# Antibody substitutions against monomethylamine corrinoid protein 1

The target was the B12-binding domain of *Methanosarcina acetivorans* monomethylamine corrinoid protein 1.

Target sequence: TGLAITFVAEGDIHDIGHRLVTTMLGANGFDILDLGTDVLNETVVEEAAKHKGEKVLLVGSALMTTSMLGQKDLMDRLREENLRDSVKCMFGGAPVSSKWIDEIGADATAENAAEAAKVALNIMK

Starting Fv, numbered sequentially along each chain: VH: QVQLVQSGAEVKKPGASVKVSCKASGYTFTRSLINWMRQAPGQGLEWMGWINPKDGETTYADKFQGRVTFTLDTSISTAYMELSRLRSDDTAVYYCARGFKLGPNIIINKWGQGTLVTVSS VL: DVVMTQSPLSLPVTLGQPASISCRSSQSLVDSEGDSLLHWYLQKPGQSPQLLIYLALYQLWGVPDRFSGSGSGTDFTLKISRVEAEDVGVYYCMQSLESPPTFGQGTKLEIK

Predicted starting complex, target first:
């Protein structure tokens, strides 16, 4: 399965959906590193770098449009650090769409926590 | 896939000790707890405790405190449970299981196949 | 310790019919985040327990949709919408809010 690094974007302090997604991934066999809420993109990049060589899934959520825009910044930083190919990236949250995922070059999105677990298992195989 | 493979069945006399092994694969051994449970014949399930392979921290259920010891060999991703001063009512199937910790709470999501320990005179 | 009480303890069911298993705890299983720390396991004949439902409500990946969990606090239910032959076994609820985690007595589901 792999290591799921889960987080809520900078500027968001709510983790209800985040905690549920984290729990579902762990229950379904992922190793978990939960970074919590209000997480800087720099922190996510640092954690991804520490685990280079592992099967890593980054799981981010955003509740606000401003937090969602940080997902593009995260993808750009991963490319700049030569980490994009080391990880799979899945983003969710109310403002996040499939079109947005394609635009920023991420791997997947899901509409709810149960779907997120299914998608994660599929893209990490 | 997450897999936990346990050592084979044991027959012991009262007063002896037994050591059951549990080899984990399909996940990073140090990132999840190993829980131990037992099930007496025809009976329900009973939690015995857990060990955290990251740092060796243990919690034993009060009933087993002083008689059970959990240990590890992280180089081969294996956990051990040793139960001493065996009695006939320790006859049971012993299970190890992967636990995912959510704050103070645990979700036990994958069990080993079980090890029958029979204690008889 | 938190006492978990299941009913019925024996549940004969006709193939294709629904089944319902109740689990009641001696105290609330709701944690500080609002989740009920109640999980359901199936132990098929000759096998170890397998997780079906976690946090009262959520199916583990790969568990058939006919299994569902409901309830919060102290009263919980596992439902099987249409029982199949492979569903035979003993169902256990388990709470993990308080140490030690404790299990219900089990409900043996059989095809009649």
């Amino acid at each position: 399965t792999g290591l799921a690094i889960t987080f809520v974007a900078e500027g968001d302090i709510h983790d209800i959906g985040h905690r549920l997604v984290t729990t579902m991934l762990g229950a379904n066999g992922f190793d978990i590193l939960d970074l919590g809420t209000d997480v800087l993109n720099e922190t996510v990049v640092e954690e991804a770098a520490k685990h280079k060589g592992e099967k890593v899934l980054l799981v981010g959520s955003a509740l606000m449009t401003t937090s969602m825009l940080g997902q593009k910044d995260l993808m750009d930083r991963l490319r700049e650090e030569n980490l994009r190919d080391s990880v799979k990236c899945m983003f969710g949250g109310a403002p996040v769409s499939s079109k947005w995922i394609d635009e920023i070059g991420a791997d997947a999105t899901a509409e709810n926590a149960a779907e997120a677990a299914k998608v994660a298992l599929n893209i990490m195989k | 896939q997450v897999q936990l493979v346990q050592s084979g069945a044991e027959v012991k006399k009262p007063g002896a000790s037994v050591k059951v092994s549990c080899k984990a694969s399909g996940y990073t051994f140090t990132r999840s707890l190993i829980n131990w449970m037992r099930q007496a014949p025809g009976q329900g399930l009973e939690w015995m405790g857990w060990i955290n392979p990251k740092d060796g921290e243990t919690t034993y259920a009060d009933k087993f405190q002083g008689r059970v010891t959990f240990t590890l060999d992280t180089s081969i991703s294996t956990a051990y449970m040793e139960l001493s001063r065996l009695r006939s009512d320790d006859t049971a199937v012993y299970y190890c299981a992967r636990g995912f910790k959510l704050g103070p709470n645990i979700i036990i999501n994958k069990w080993g196949q079980g090890t029958l320990v029979t204690v008889s005179s | 310790d938190v006492v978990m009480t299941q009913s019925p303890l024996s549940l004969p069911v006709t193939l294709g019919q629904p089944a319902s298993i109740s689990c009641r705890s001696s105290q609330s299983l709701v944690d500080s985040e609002g989740d009920s720390l109640l999980h359901w396991y199936l132990q098929k004949p000759g096998q170890s327990p397998q997780l079906l439902i976690y946090l009262a409500l959520y199916q583990l990946w790969g568990v058939p949709d006919r299994f569902s969990g409901s309830g919060s606090g102290t009263d919980f239910t596992l439902k099987i919408s249409r029982v199949e032959a492979e569903d035979v076994g003993v169902y256990y609820c388990m709470q993990s809010l308080e140490s030690p985690p404790t299990f219900g007595q089990g409900t043996k589901l059989e095809i009649k």

All structures, gains, losses and ties here were computed rather than measured.

## Heavy-chain p.Arg31Leu + p.Lys101Ser + p.Leu102Gln + light-chain p.Trp61Ser

Heavy-chain Arg31 formed salt bridges with target Asp31 and Glu54, Leu102 lay against target Arg19 and Thr23, and Lys101 had no stable partner. Light-chain Trp61 covered target Lys118 and Leu121.

The candidate came out about level in the prediction, so the start remained the running best. Heavy-chain Gln102 hydrogen-bonded to target Arg19 and Asp34, perhaps offsetting the lost salt bridges and tryptophan packing.

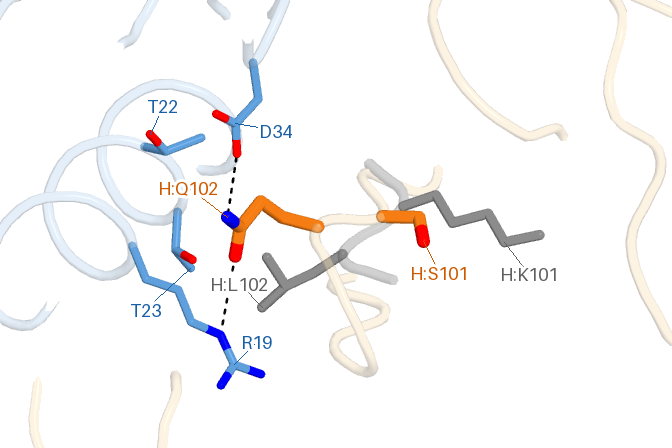
Heavy-chain p.Leu102Gln + p.Lys101Ser (old gray, new orange) near target Arg19, Thr23 and Asp34 (blue). Dashes in these pictures mark polar contacts in a single prediction; the discussion ignores those that don't recur across predictions.

## Heavy-chain p.Arg31Phe + p.Arg98Ile

Hydrophobic residues replaced the salt-bridging Arg31 and also Arg98, which hydrogen-bonded to the target backbone at Gly26 and Phe30.

This was computed to be strongly unfavorable, and no reliable binding geometry emerged. Isoleucine's side chain cannot donate hydrogen bonds, a possible cause.

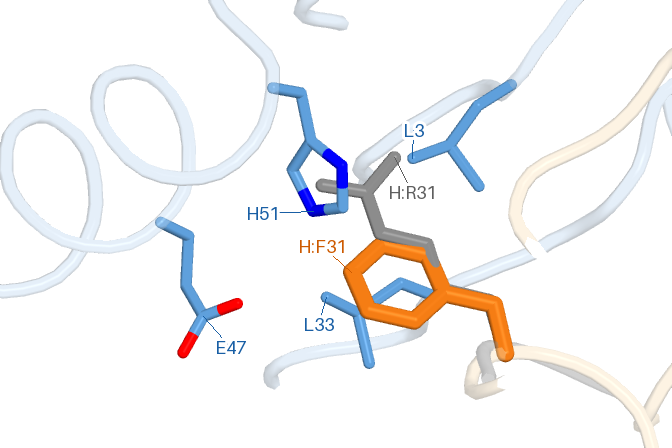
Heavy-chain p.Arg31Phe, old binder superimposed on the new pose, with target Leu3, Leu33 and His51.

## Heavy-chain p.Arg31Leu + p.Leu102Gln + light-chain p.Trp61Ser + p.Glu98His

Three substitutions from the first candidate returned, joined by one at light-chain Glu98, which lacked lasting contacts.

The candidate came out ahead in the prediction and became the running best. Heavy-chain Leu31 rested on target Asp31, and Gln102 hydrogen-bonded to target Asp34. Only light-chain His98 and the retained heavy-chain Lys101 distinguished it from the first candidate. Neither engaged the target, so contacts did not explain the gain.

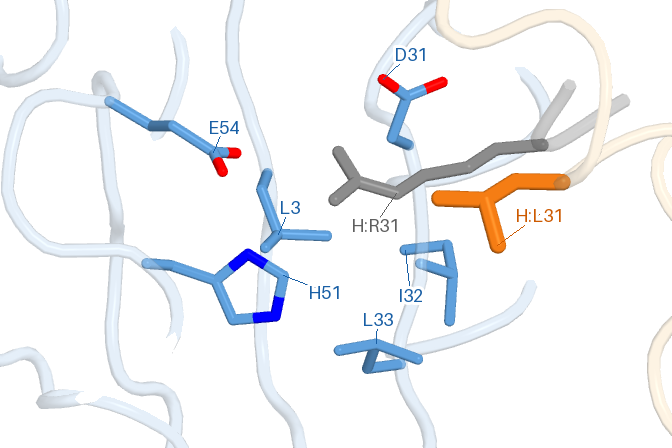
Heavy-chain p.Arg31Leu near target Asp31, His51 and Glu54.

## Heavy-chain p.Tyr27His + p.Arg98Thr + light-chain p.Ser32Trp + p.Glu33Tyr

Heavy-chain Tyr27 grazed target Asp31, while Arg98 held the target backbone. Light-chain Ser32 had no partner, and Glu33 met target Arg19 near the like-charged Asp15.

The set was computed to be unfavorable. Light-chain Tyr33 removed the like-charge pairing, but heavy-chain Thr98 lost the backbone bonds, which plausibly mattered more.

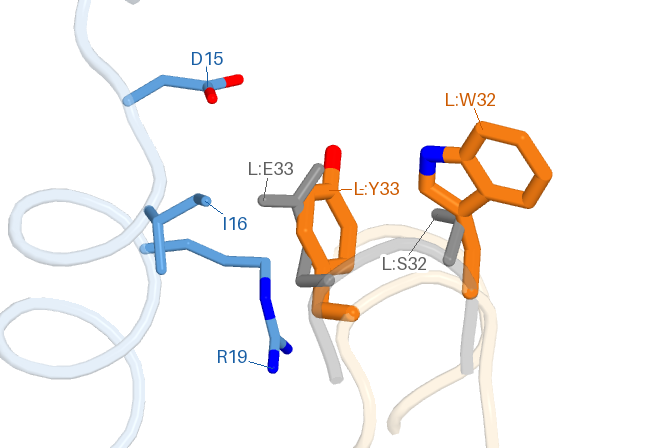
Light-chain p.Glu33Tyr + p.Ser32Trp near target Asp15 and Arg19.

## Heavy-chain p.Leu31Asn + p.Pro104Tyr + light-chain p.Glu33Asn + p.Asp35Met

Heavy-chain Leu31 touched target Asp31, and Pro104 was unengaged. Light-chain Glu33 met target Arg19, and Asp35 brushed target Leu20.

The prediction put this candidate behind. Both asparagines gained hydrogen bonds, but light-chain Asp31 lost its salt bridge to target Arg19, possibly a poor exchange.

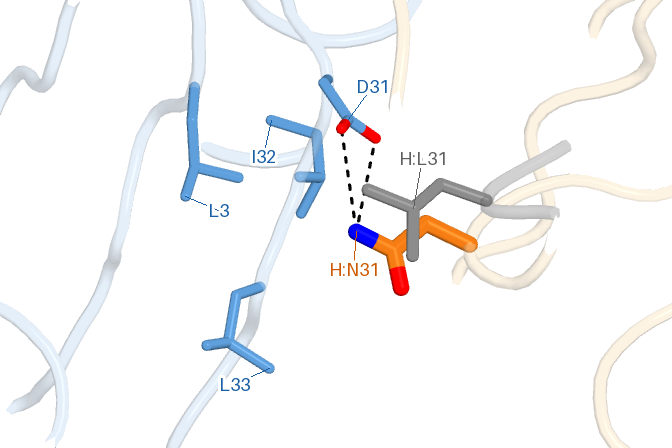
Heavy-chain p.Leu31Asn near target Leu3 and Asp31.

## Heavy-chain p.Thr28Lys + p.Phe100Gln

Heavy-chain Thr28 hydrogen-bonded to target Asp31, while Phe100 covered target Thr22, Thr23, Gly26 and Ile32.

Computed to be favorable, this candidate became the running best. Lys28 kept a backbone bond to target Asp31 and formed a salt bridge with target Glu54. Gln100 traded most of the packing for a hydrogen bond to target Phe30's backbone. Either polar gain could have helped.

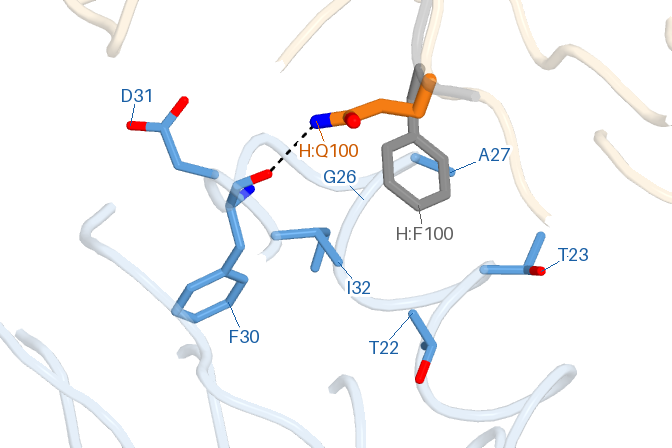
Heavy-chain p.Phe100Gln near target Gly26, Phe30 and Ile32.

## Heavy-chain p.Asn52Ser + p.Gln100Phe

Heavy-chain Asn52 made no persistent contact, whereas Gln100 held target Phe30's backbone.

The pair came out slightly behind in the prediction. Phe100 regained its broad packing without that bond, and heavy-chain Arg98 lost a salt bridge to target Asp31. Packing apparently came close to repaying the polar losses.

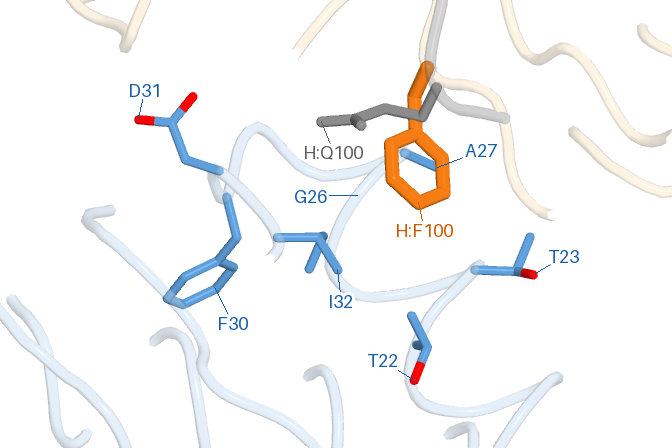
Heavy-chain p.Gln100Phe near target Thr22, Gly26 and Ile32.

## Heavy-chain p.Arg98Gln + p.Gln102Glu + p.Asn109Leu + light-chain p.Leu60Tyr

Heavy-chain Arg98 and Asn109 bonded to the target backbone, and Gln102 lay against target Thr22 and Thr23. Light-chain Leu60 contacted target Ala27 and Asn28.

The combination was computed to be highly unfavorable. Heavy-chain Gln98 and Leu109 lost those bonds, while Glu102 placed a negative charge beside target Asp34. Lost anchoring and repulsion probably both contributed.

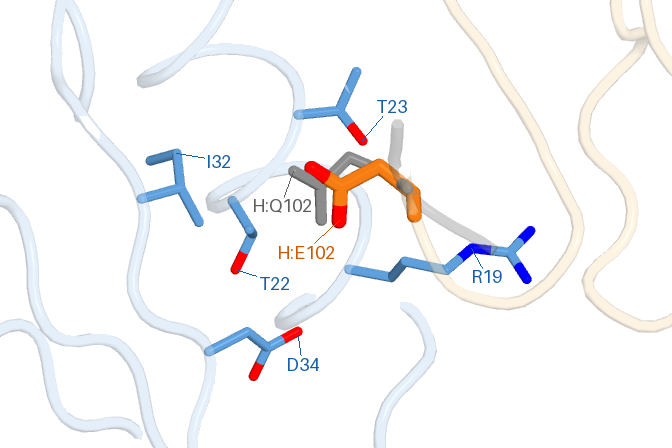
Heavy-chain p.Gln102Glu near target Arg19 and Asp34.

## Heavy-chain p.Gln100Leu + p.Ile107Leu

Heavy-chain Gln100 bonded to target Phe30, and Ile107 spanned target Thr23 and Ala27.

In the prediction, the candidate fell behind. Leu100 touched only target Gly26, and Leu107 only target Ala27. Leu100 offered neither glutamine's hydrogen bond nor phenylalanine's breadth, perhaps part of the cost.

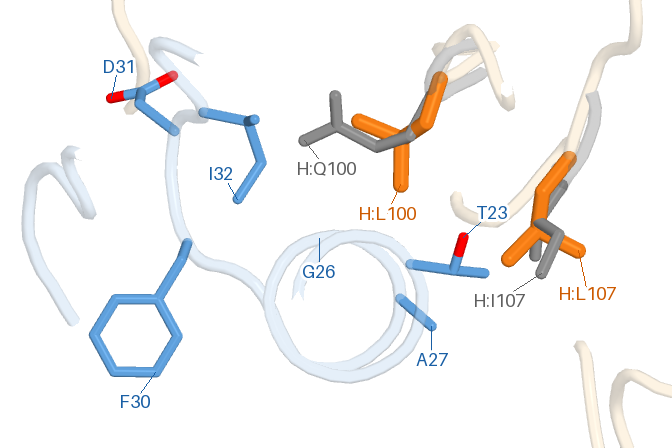
Heavy-chain p.Gln100Leu + p.Ile107Leu near target Thr23, Gly26 and Ala27.

## Heavy-chain p.Lys28Thr + p.Leu31Asn + p.Ile106Gly + light-chain p.Asp35Asn

Heavy-chain Lys28 paired with target Glu54, Leu31 met target Asp31, and Ile106 had no partner. Light-chain Asp35 skimmed target Leu20.

This candidate came out far behind in the prediction. Heavy-chain Thr28 and Asn31 hydrogen-bonded to target Asp31, but the salt bridges from heavy-chain positions 28 and 98 disappeared. Glycine may also have loosened CDR-H3.

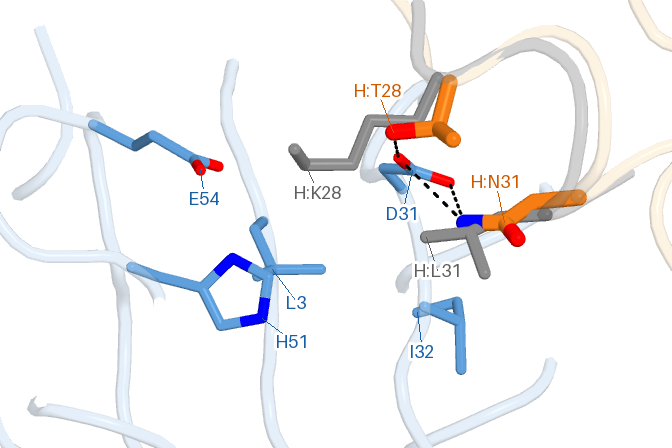
Heavy-chain p.Lys28Thr + p.Leu31Asn near target Asp31 and Glu54.

## Heavy-chain p.Tyr27Leu + light-chain p.Tyr54Ser

Heavy-chain Tyr27 scarcely reached target Asp31. Light-chain Tyr54, a framework residue, covered target Met24 and Ala27 and hydrogen-bonded to target Asn28.

The computed effect was strongly unfavorable. Leu27 stayed peripheral, while Ser54 merely brushed target Thr23. Removing the aromatic ring from the target helix seemed the likelier cause.

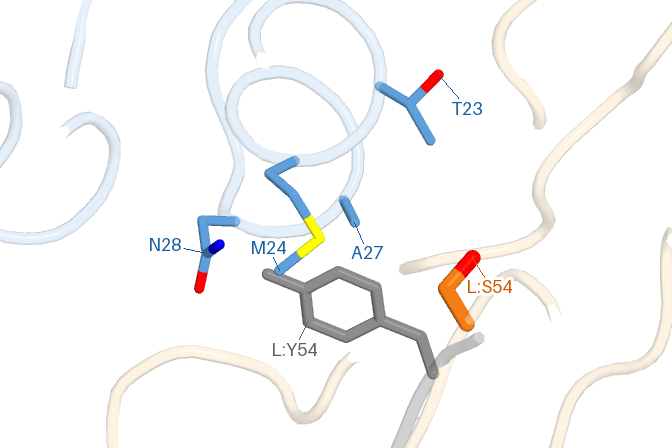
Light-chain p.Tyr54Ser near target Met24, Ala27 and Asn28.

## Heavy-chain p.Lys28Thr + p.Leu31Asn + p.Gln100Phe + p.Gln102Pro

The outgoing residues' target partners included Glu54, Asp31, Phe30 and Thr22, respectively.

The prediction left this candidate far behind. Heavy-chain Phe100 packed broadly, but Thr28 and Arg98 made no salt bridges, and Pro102 touched only target Thr23. Proline's rigid backbone may have suited the loop poorly.

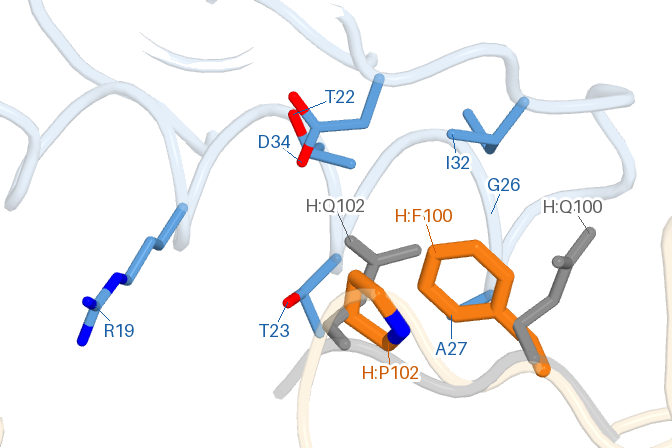
Heavy-chain p.Gln100Phe + p.Gln102Pro near target Thr22, Thr23 and Ile32.

## Heavy-chain p.Gln102Trp + light-chain p.Asp35Tyr + p.Tyr58Glu + p.Ser61Leu

Heavy-chain Gln102 met target Thr22 and Thr23. Light-chain Asp35 grazed target Leu20, Tyr58 covered target Met24, and Ser61's backbone bonded to target Asn28.

These substitutions were computed to be very unfavorable. All the new side chains found packing, but the binder shifted, losing that backbone bond and heavy-chain Arg98's salt bridge. The added bulk may have displaced it.

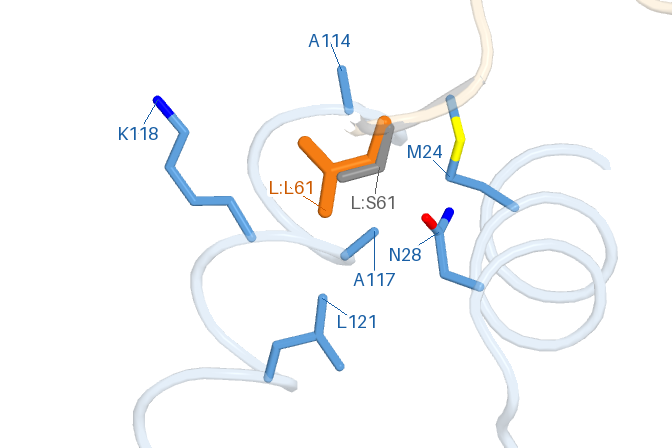
Light-chain p.Ser61Leu, old binder superimposed on the new pose, with target Asn28, Lys118 and Leu121.

## Heavy-chain p.Lys28Thr + p.Gln100Phe + p.Ile106Val + light-chain p.Leu37Trp

Heavy-chain Lys28 and Gln100 engaged target Glu54 and Phe30. Neither heavy-chain Ile106 nor light-chain Leu37 had lasting contacts.

The candidate came out ahead in the prediction, becoming the running best. Heavy-chain Phe100 packed broadly, Arg98 kept its salt bridge, and Gln102 hydrogen-bonded to target Thr23. Light-chain Trp37 brushed target Arg19 and Thr23, and Glu33 no longer sat near target Asp15. Since two substitutions simply restored an earlier running best, Val106, Trp37 or both presumably helped, perhaps by adjusting the loops.

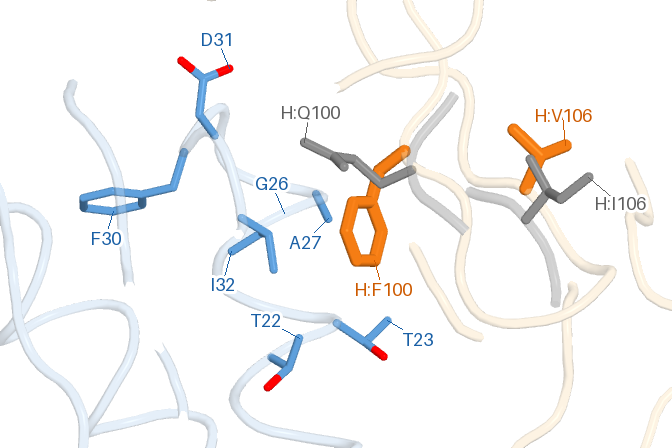
Heavy-chain p.Gln100Phe + p.Ile106Val near target Thr23, Gly26 and Ile32.

## Heavy-chain p.Leu31Ile + p.Gln102Pro + p.Gly103Lys + p.Asn109His

Heavy-chain Leu31 met target Asp31, Gln102 and Asn109 hydrogen-bonded to the target helix, and Gly103 was unengaged.

The set was computed to be sharply unfavorable. No trustworthy complex emerged, so contacts could not explain the loss.

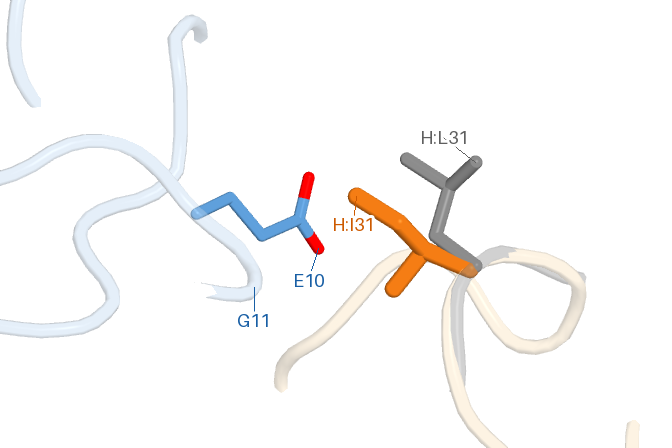
Heavy-chain p.Leu31Ile, old binder superimposed on the new pose, with target Glu10 and Gly11.

## Heavy-chain p.Leu31Asn + p.Gln102Pro + p.Val106Gly + light-chain p.Ser61Trp

Heavy-chain Leu31 and Gln102 contacted target Asp31 and Thr23, while Val106 had no partner. Light-chain Ser61's backbone held target Asn28.

This candidate finished far behind in the prediction. Light-chain Trp61 added packing against target Leu121, apparently too little to offset losing heavy-chain Gln102's hydrogen bond and Arg98's salt bridge.

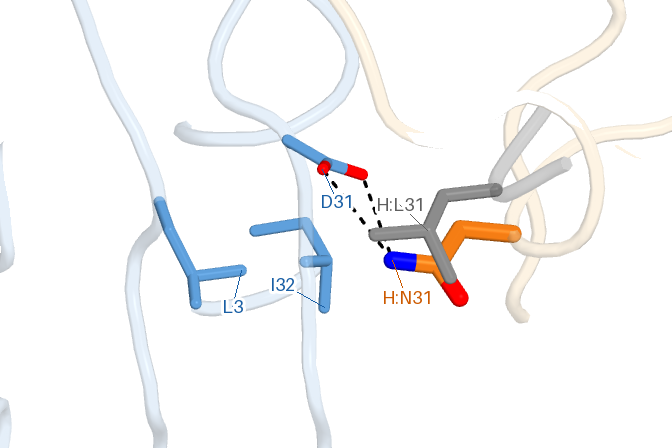
Heavy-chain p.Leu31Asn near target Asp31 and Ile32.

## Heavy-chain p.Leu31Asn + p.Gln102Pro

Only heavy-chain Leu31, against target Asp31, and Gln102, bonded to target Thr23, changed here.

The pair alone was computed to be strongly unfavorable. Asn31 hydrogen-bonded to target Asp31, but Pro102 merely rested on target Thr23, and heavy-chain Arg98 again lost its salt bridge. Competition for the aspartate or loop strain could have been responsible, as neither substitution was tested singly.

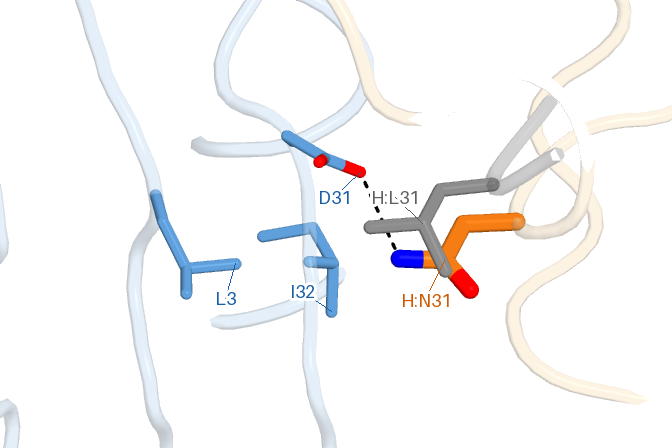
Heavy-chain p.Leu31Asn near target Leu3, Asp31 and Ile32.

## The overall best and what the predictions favored

Final sequence: VH: QVQLVQSGAEVKKPGASVKVSCKASGYTFTLSLINWMRQAPGQGLEWMGWINPKDGETTYADKFQGRVTFTLDTSISTAYMELSRLRSDDTAVYYCARGFKQGPNVIINKWGQGTLVTVSS VL: DVVMTQSPLSLPVTLGQPASISCRSSQSLVDSEGDSWLHWYLQKPGQSPQLLIYLALYQLSGVPDRFSGSGSGTDFTLKISRVEAEDVGVYYCMQSLHSPPTFGQGTKLEIK

The overall best carried heavy-chain p.Arg31Leu + p.Leu102Gln + p.Ile106Val and light-chain p.Leu37Trp + p.Trp61Ser + p.Glu98His. It came out far ahead of the start in the prediction, with a confidently modelled interface.

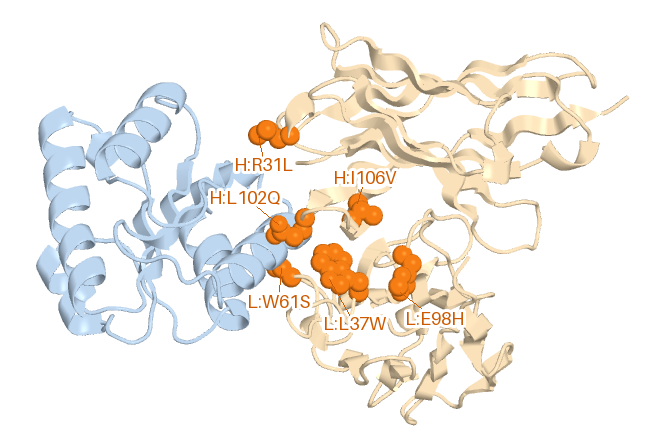
The final complex, target pale blue and binder pale orange, with side chains differing from the start as orange spheres.

The predictions favored hydrogen-bond donors facing the backbone where the target helix ended. Heavy-chain Asn109 held target Gly26 and Ala27, and heavy-chain Arg98 held target Gly29 while pairing with target Asp31. Aromatic heavy-chain Phe100 and light-chain Tyr54 and Tyr58 covered the helix, although glutamine also served at heavy-chain position 100 alongside Lys28. Around this core, the favored design placed heavy-chain Thr28 and Leu31 against target Asp31, neutral polar heavy-chain Gln102 beside target Thr23, and small light-chain Ser61 beside target Asn28.

The predictions disfavored candidates that replaced heavy-chain Arg98 or Asn109, or light-chain Tyr54 or Tyr58. The same held for those introducing heavy-chain Asn31, Gly106, or proline, glutamate or tryptophan at heavy-chain position 102. All were tested in combinations, so individual blame remained uncertain, but extra contacts generally did not rescue candidates that disturbed the polar anchors.